# Side-chain replacements in a minibinder against a Planococcaceae DUF1797 protein

The target, a DUF1797 domain-containing protein from Planococcaceae (possibly one domain of it): MSIDYIQKSLETMRYFEKASISETFSNGGTDSYTVHYIHDNLQYEVQCSANEEIILFDSVEAASEWIHIKTNSPATQN

The starting minibinder, 85 residues long: DINSKVIFTPVKAKEIKEVLKEIKGFKEKGLSTKIKVEPLKGGFSLLTIVFTASPELTEKEENELGNKLKDFIQSLLKKIERLNN

Here is the predicted structure of the unmutated complex.
């Protein structure tokens, strides 16, 4: 999954205030990450399927990079 | 690699048939679409759309689908905003 696709998907979620758009990204394993935008807080909310952990991001760049790392890269890099 | 996209949006009840026809007319290789309509207050319905990409798509096919889906979603939601106005 390219970072460009992830970033454009997240930007679309922010653009439409009356619609709620969420997307689930997977790394091909058992973990998946569901993201949506909270217009009241101006934050992206990412929920991990494995542990119900919720992570908040203030920017599209931070959220998209985090999702890209989790879905496309081994965890061995800083 | 399996991606799904879920959209929830209010749609005026009188416009829901037109909107459903447009969604059902959007057909792409490897795209699965599920639709749910629930009543809301005030003459609206809640439209739920689930788009799921086939895991058998190549990376190139998935990117092409993603671009077409993005354009369709933006066009559809802009139309819904106009219809709801």
């Amino acid at each position: 999954m390219s970072i460009d696709y992830i970033q454009k998907s997240l930007e679309t979620m922010r653009y439409f205030e009356k619609a709620s758009i969420s997307e689930t990204f997977s790394n091909g394993g058992t973990d998946s990450y569901t993201v949506h935008y909270i217009h009241d807080n101006l934050q992206y909310e990412v929920q991990c399927s494995a542990n119900e952990e919720i992570i908040l991001f203030d920017s599209v760049e931070a959220a998209s990079e985090w999702i890209h790392i989790k879905t496309n890269s081994p965890a061995t890099q800083n | 690699d399996i991606n799904s996209k879920v959209i929830f949006t209010p749609v005026k009840a009188k416009e829901i048939k037109e909107v459903l026809k447009e969604i059902k007319g959007f057909k792409e290789k490897g795209l699965s679409t599920k639709i749910k309509v629930e009543p809301l207050k005030g003459g609206f319905s809640l439209l739920t759309i689930v788009f799921t990409a086939s895991p058998e798509l190549t990376e190139k096919e998935e990117n092409e689908l993603g671009n077409k889906l993005k354009d369709f979603i933006q066009s559809l939601l802009k139309k819904i905003e106009r219809l709801n106005n």

The site on the target has two main parts: a strand running from Ser20 to Ser26, and a helical face carrying Tyr5, Lys8, Ser9, Thr12 and Tyr15. Phe16 and Ala19 lie in the loop between them.

The binder's first strand pairs with the target strand, with backbone hydrogen bonds from binder Ser4, Val6 and Phe8 to target Thr24, Ser22 and Ser20, respectively. The binder's second helix lays Gln74, Leu77 and Lys78 against target Phe16.

All structures and binding changes here come from a model's predictions, not from lab measurements. Each mutant is built on the best design so far, called the incumbent, and compared with it. Replacements are always in the binder.

## 1. Phe8 to Tyr

Replacing Phe8 with Tyr in the first strand leaves predicted binding about the same. Both residues pack against target Ser20 and pair with it through the backbone. The added hydroxyl finds no partner on the target, so it appears to be tolerated without contributing. Phe8 stays.

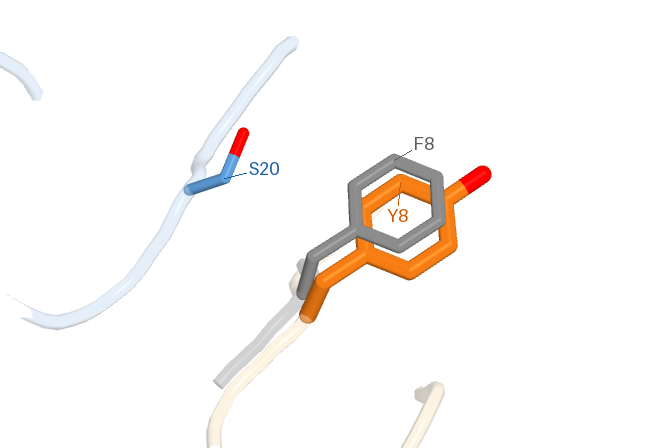
Phe8 to Tyr beside target Ser20, with the old side chain in gray, the new one in orange and the target in blue. Each close-up shows one of several predicted models, with close polar atoms joined by dashes; some don't hold up in repeat predictions, and the text doesn't count them.

## 2. Ile7 to Ser

The Ile7 to Ser mutant ranks lower than the incumbent. Ile7, in the first strand, rests against target Ile21, whereas the model cannot place the mutant with confidence. A small polar serine probably gives up the nonpolar packing that the two isoleucines share.

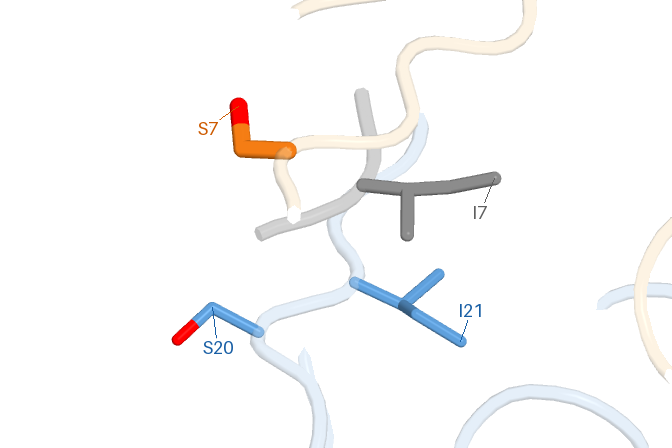
Ile7 to Ser, shown with target Ser20 and Ile21.

## 3. Ile7 to Phe

Changing Ile7 to Phe is expected to hurt. Again there is no reliable bound arrangement, so the fate of the contact with target Ile21 is unknown. Since phenylalanine is also hydrophobic, the inference is that size and shape matter here as well as polarity.

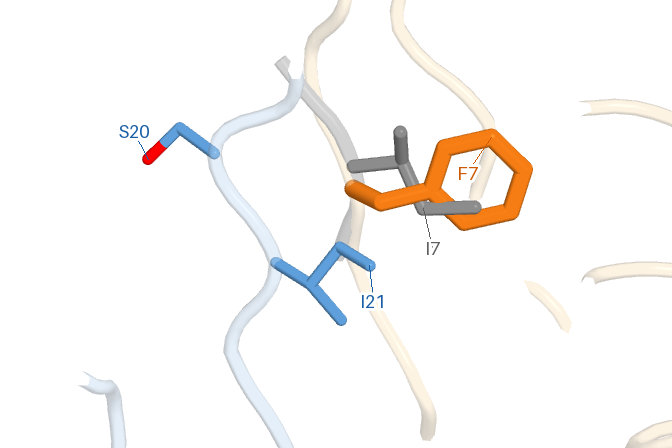
Target Ser20 and Ile21 next to the Ile7 to Phe replacement.

## 4. Asp1 to Leu

At the binder's N-terminus, Asp1 to Leu ranks about level with the incumbent and is not kept. Either residue only grazes target Ser26, Asn27 and Gly28. With so little contact, exchanging a charge for a hydrocarbon group seems to make little difference.

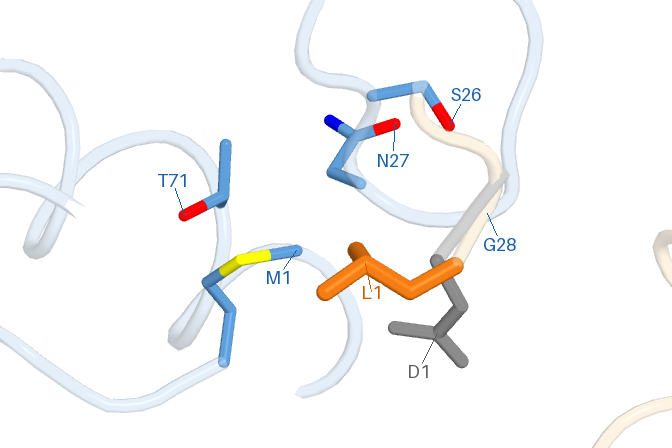
Asp1 to Leu, with target residues including Ser26, Asn27 and Gly28.

## 5. Ile2 to Gln

With Ile2 changed to Gln, the binder is predicted to bind more weakly. Ile2, in the N-terminal loop, brushes target Thr24, Phe25 and Ser26, and glutamine keeps only the faint contact with Ser26. Some nonpolar cover near target Phe25 may be lost, but such marginal contacts are a thin explanation.

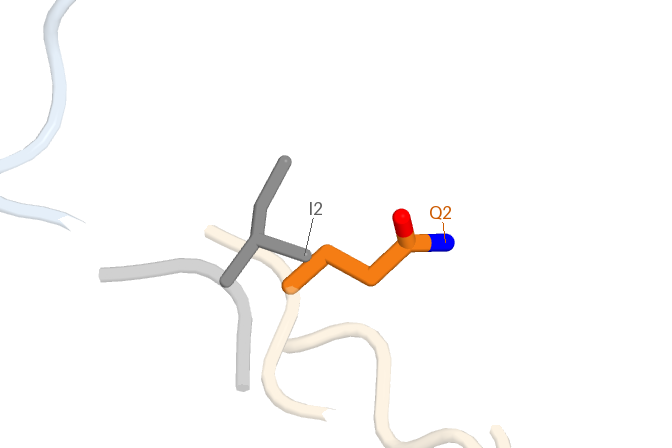
Ile2 to Gln, with no target residue near enough to be drawn.

## 6. Asn3 to Phe

Asn3 to Phe is predicted to destabilize the complex severely. The asparagine sits early in the first strand, against target Met1 and Phe25, and the mutant has no dependable placement. A neighbouring aromatic ring might look like a good partner for phenylalanine, but there may be too little room for so large a group.

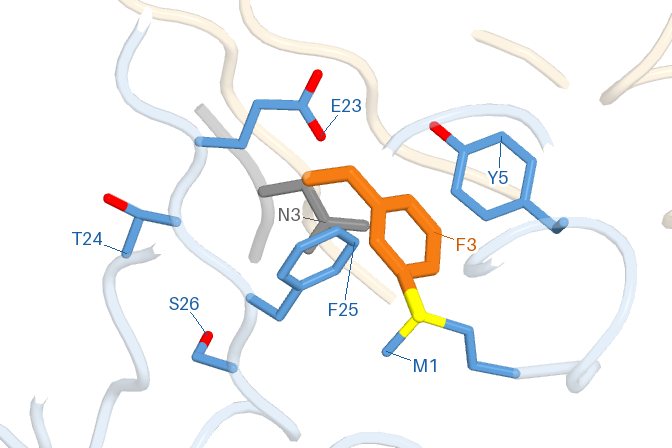
Asn3 to Phe among target residues including Met1, Tyr5 and Phe25.

## 7. Lys5 to His

By the model, the Lys5 to His mutant is about as likely to bind as the incumbent. Lys5, in the first strand, hydrogen bonds to target Ser9, lies against Ile21 and Glu23, and forms a salt bridge with the latter. Histidine hydrogen bonds to target Ser9 and Glu23, but loses the salt bridge and the Ile21 contact.

Elsewhere, binder Asn3 and Leu69 pick up contacts with target Ser9, while binder Gln74 leaves target Phe16. Gains and losses appear to cancel, and the starting design remains the incumbent.

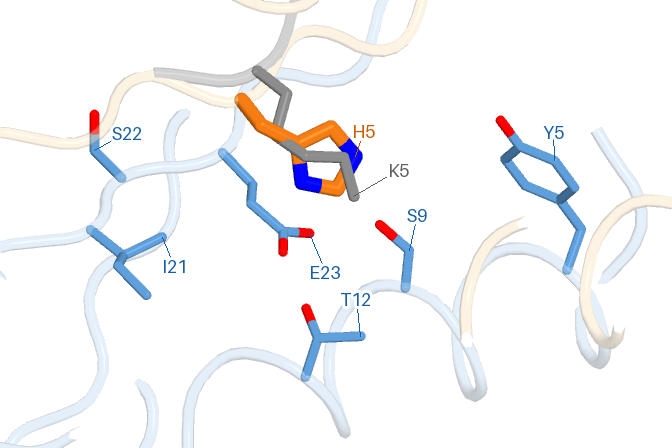
Lys5 to His, with target Ser9, Ile21, Glu23 and their neighbours.

## 8. Lys5 to Ile

The Lys5 to Ile mutant is predicted to bind more tightly and becomes the incumbent. Isoleucine keeps only the packing against target Glu23, giving up the salt bridge and the contacts with Ser9 and Ile21. Binder Asn3 also loses touch with target Met1.

The contacts alone do not explain the gain. Isoleucine branches at its beta carbon and favors strand geometry more than lysine or histidine does, so it may steady the pairing strand. Ile5 is carried forward.

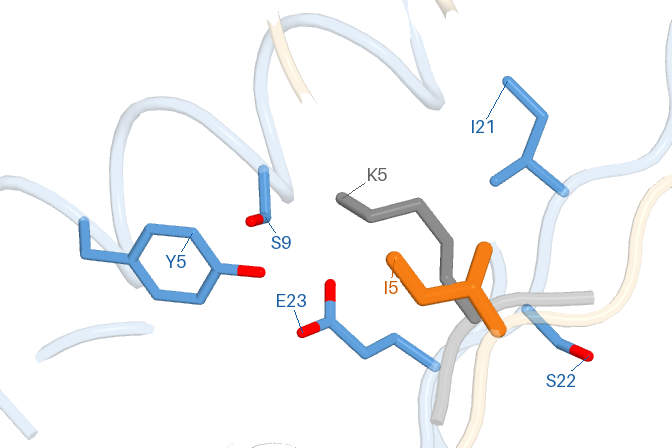
Lys5 to Ile, with target Tyr5, Ser9 and Ile21 through Glu23.

## 9. Val6 to Asn

Val6 to Asn, in the middle of the first strand, ranks lower than the new incumbent. Asparagine preserves the backbone pairing with target Ser22 and adds another hydrogen bond to that residue's backbone. Binder Ile2 and Asn3 gain contacts too.

On the binder's second helix, however, Lys70, Gln74 and Leu77 lose their contacts with target Lys8, Thr12 and Ile21, respectively. Those losses may outweigh the additions near the N-terminus.

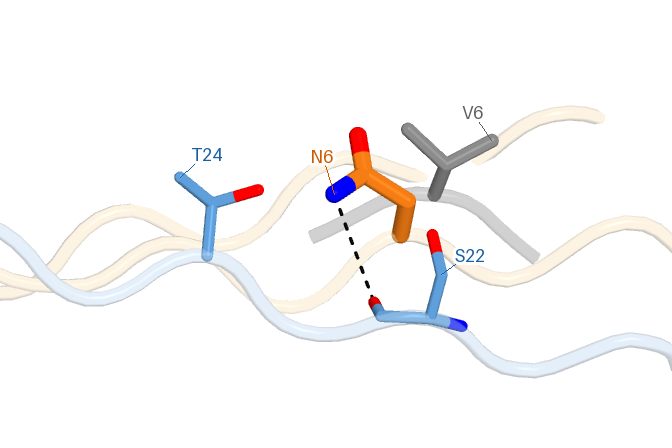
Val6 to Asn alongside target Ser22 and Thr24.

## 10. Val6 to Phe

Weaker binding is predicted for Val6 to Phe. The backbone hydrogen bond to target Ser22 persists, and the ring gains no packing partner on the target. Nothing in the contacts accounts for the drop.

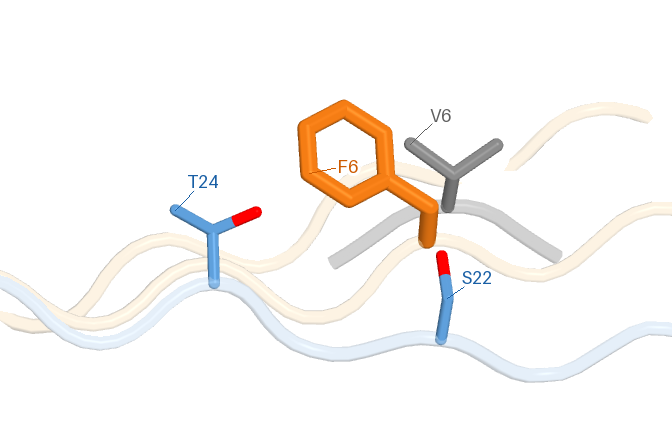
Target Ser22 and Thr24 beside the Val6 to Phe replacement.

## 11. Lys78 to Arg

On the second helix, Lys78 to Arg is expected to hurt. Lysine lies against both Tyr15 and Phe16 of the target, while arginine retains only Phe16. The charge is unchanged, which suggests that lysine's particular fit against the two rings matters.

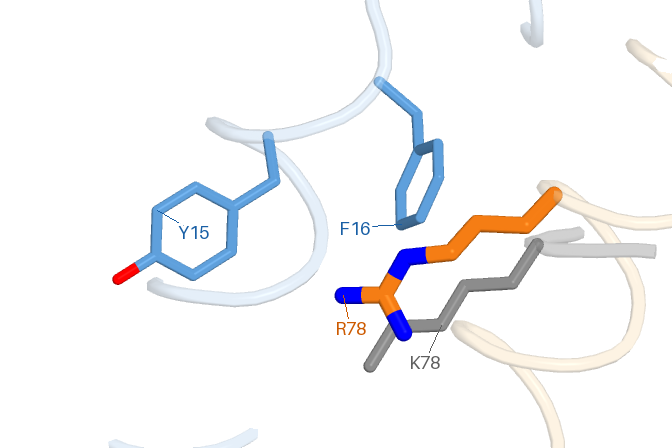
Lys78 to Arg, shown with target Tyr15 and Phe16.

## 12. Leu77 to Trp

The model makes the Leu77 to Trp mutant far less likely to bind. Leucine reaches from the second helix into a hydrophobic patch of target Phe16, Ala19 and Ile21. Tryptophan instead lies against target Tyr15 and Phe16 and hydrogen bonds to the Tyr15 backbone, and the binder moves on the target.

Binder Asn3 gains contacts with target Met1 and Tyr5, but binder Thr9, Gln74 and Lys78 lose theirs with target Ala19, Thr12 and Phe16, respectively. The indole is probably too large for the space that leucine fills.

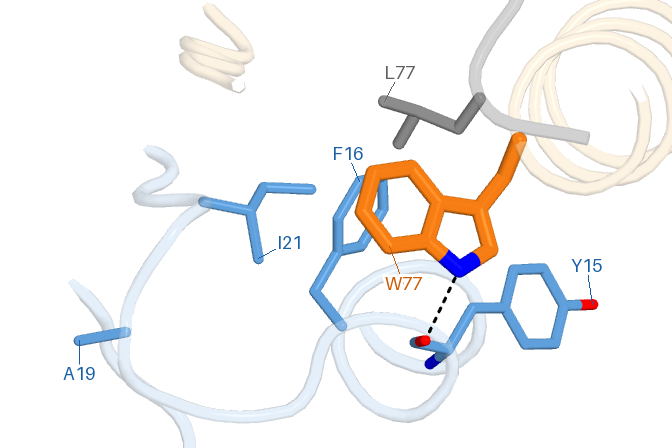
Leu77 to Trp among target Tyr15, Phe16, Ala19 and Ile21.

## 13. Val6 to Gln

Replacing Val6 with Gln is predicted to destabilize the complex. Like valine, glutamine pairs with target Ser22 through the backbone, and its amide adds no contact. The cost may lie within the binder's own strand, though the contacts cannot show that.

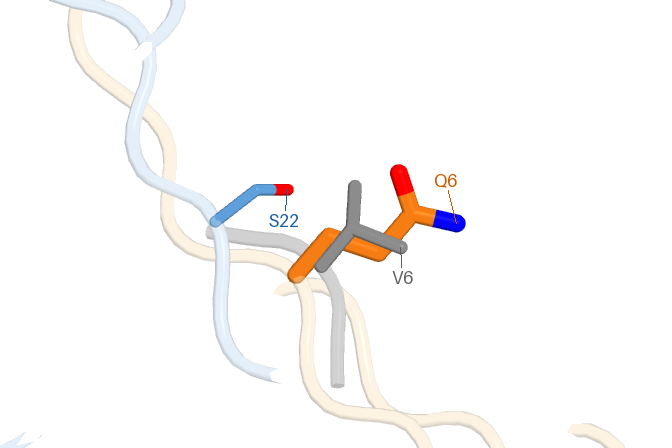
Val6 to Gln next to target Ser22.

## 14. Pro10 to Glu

Pro10 to Glu ranks far lower than the incumbent. Proline, late in the first strand, only skims target Lys18, and glutamate makes no consistent target contact despite that nearby positive charge. So small a contact change cannot explain so large a drop. Proline's rigid ring may instead be shaping the binder's backbone.

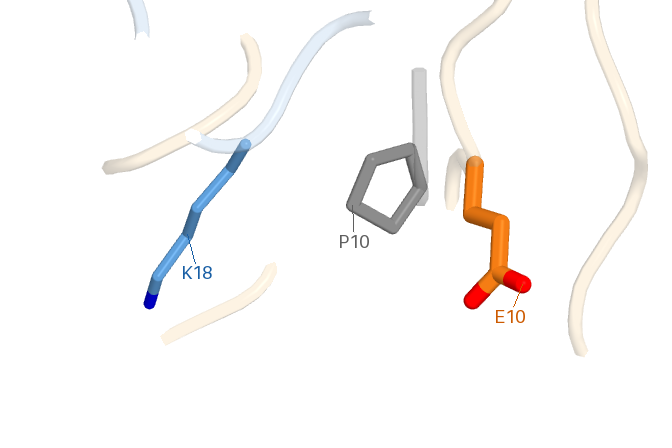
Pro10 to Glu, shown with target Lys18.

## 15. Val6 to Ile

The Val6 to Ile mutant is predicted to bind more weakly. Pairing with target Ser22 is intact, and binder Lys70 even gains a hydrogen bond to the backbone of target Lys8. Isoleucine suits strands much as valine does, so strand preference alone cannot explain why valine outranks Asn, Phe, Gln and Ile. A close steric fit is possible, but unproven.

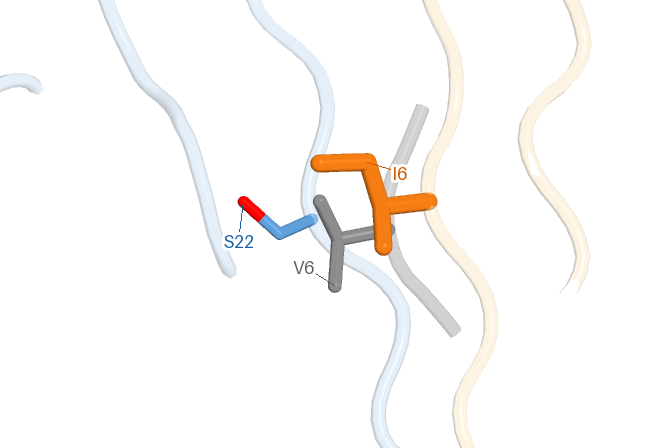
Target Ser22 beside the Val6 to Ile replacement.

## 16. Lys78 to Met

Lys78 to Met makes binding less likely, by the model. Methionine keeps the contact with target Phe16 but loses Tyr15, and binder Gln74 no longer hydrogen bonds to target Thr12. Charged arginine and neutral methionine both give up target Tyr15, making that contact a plausible reason for lysine's advantage.

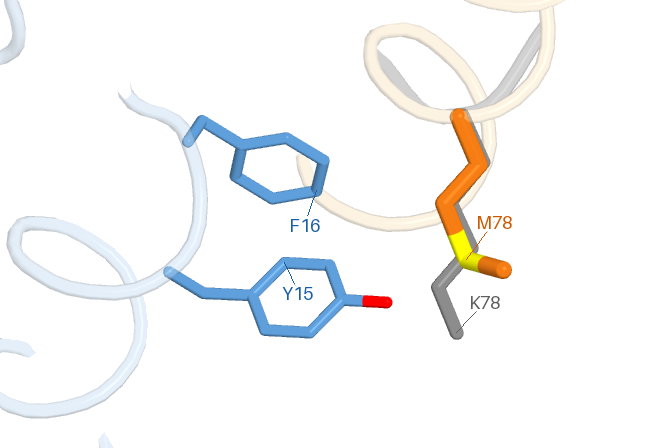
Lys78 to Met alongside target Tyr15 and Phe16.

## 17. Ile7 to Arg

Changing Ile7 to Arg is expected to hurt badly. Where isoleucine sits against target Ile21, the arginine mutant yields no trustworthy bound structure. Burying a long, charged side chain beside a hydrophobic residue would be costly. Together with the Ser and Phe mutants, this points to a need for a medium-sized aliphatic group.

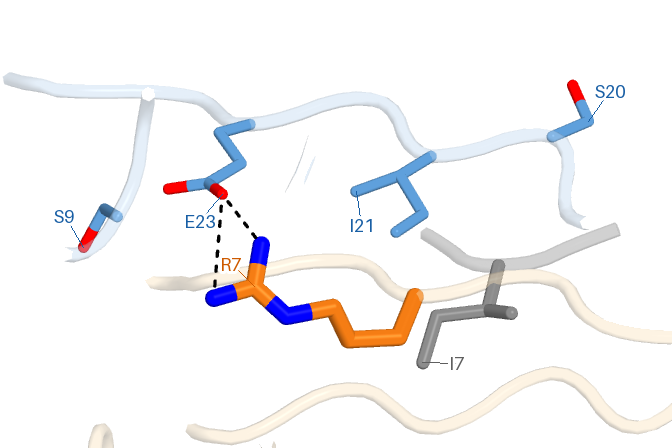
Ile7 to Arg, with target Ser9, Ser20, Ile21 and Glu23.

## 18. Lys70 to Leu

With Lys70 changed to Leu on the second helix, the binder is predicted to bind far more tightly. Lysine contacts Tyr5 and Lys8 on the target helix, and leucine keeps both and adds Ser9. Binder Asp71 also forms a salt bridge with target Lys8, and binder Asn63 comes to rest against target Met1.

A likely reading is that leucine packs better between the helices while removing a positive charge beside target Lys8, easing the new salt bridge. This mutant, carrying Ile5 and Leu70, becomes the incumbent.

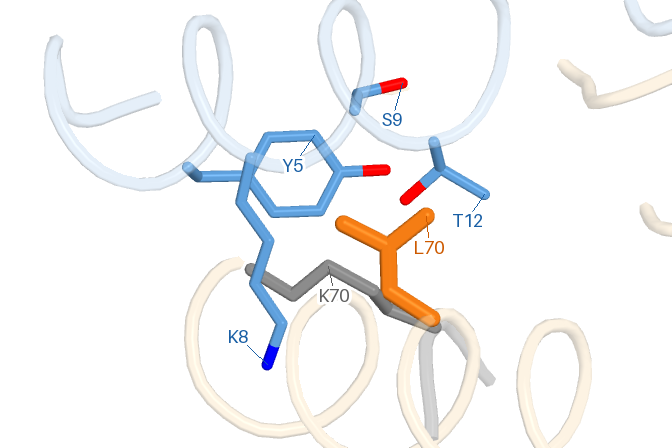
Lys70 to Leu among target Tyr5, Lys8, Ser9 and Thr12.

## 19. Gln74 to Val

Gln74 to Val, one turn along the same helix, leaves the ranking essentially unchanged. Valine still touches target Phe16 but cannot make glutamine's hydrogen bond to target Thr12. That bond may be worth little, or nonpolar packing may make up for it. The incumbent keeps Gln74.

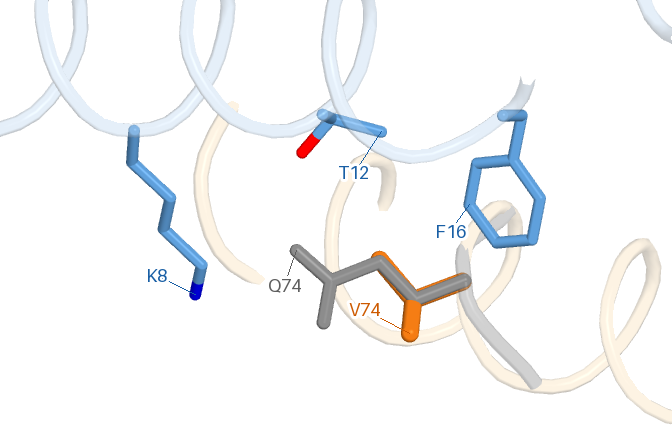
Gln74 to Val, shown with target Lys8, Thr12 and Phe16.

## The final design and what the target wants

The best design overall carries Lys5 to Ile and Lys70 to Leu: DINSIVIFTPVKAKEIKEVLKEIKGFKEKGLSTKIKVEPLKGGFSLLTIVFTASPELTEKEENELGNKLLDFIQSLLKKIERLNN

It ranks far higher than the start, and the model is confident in its interface.

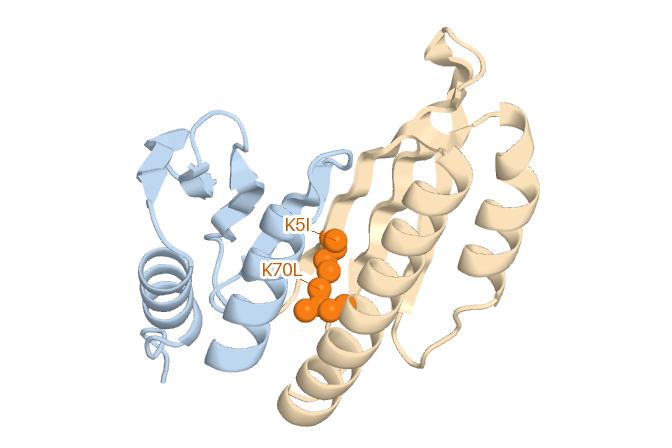
The whole final complex, with the target in pale blue, the binder in pale orange and the replaced side chains, Ile5 and Leu70, as orange spheres.

The predictions favor a binder that pairs a strand with target Ser20 through Ser26 and lays a helix over the target's helical face and Phe16 loop. On the binder strand, positions 3, 4, 6 and 8 supply backbone hydrogen bonds. Isoleucine is preferred at position 7, against target Ile21, and at position 5, even at the cost of a salt bridge. Position 6 does best with valine, while position 8 accepts Phe or Tyr.

On the binder helix, the model favors leucine at position 70, against target Tyr5, Lys8 and Ser9, with the acidic binder Asp71 beside it. It also favors leucine at 77, in the target's Phe16, Ala19 and Ile21 patch, and lysine at 78, spanning target Tyr15 and Phe16. Position 74 takes Gln or Val.

The predictions argue against large aromatics at binder positions 3 and 77, small polar, aromatic or positively charged residues at 7, and lysine at 70. They also advise care with binder Ile2 and Pro10: both look peripheral when replaced, yet the replacements are predicted to weaken binding, greatly so at Pro10.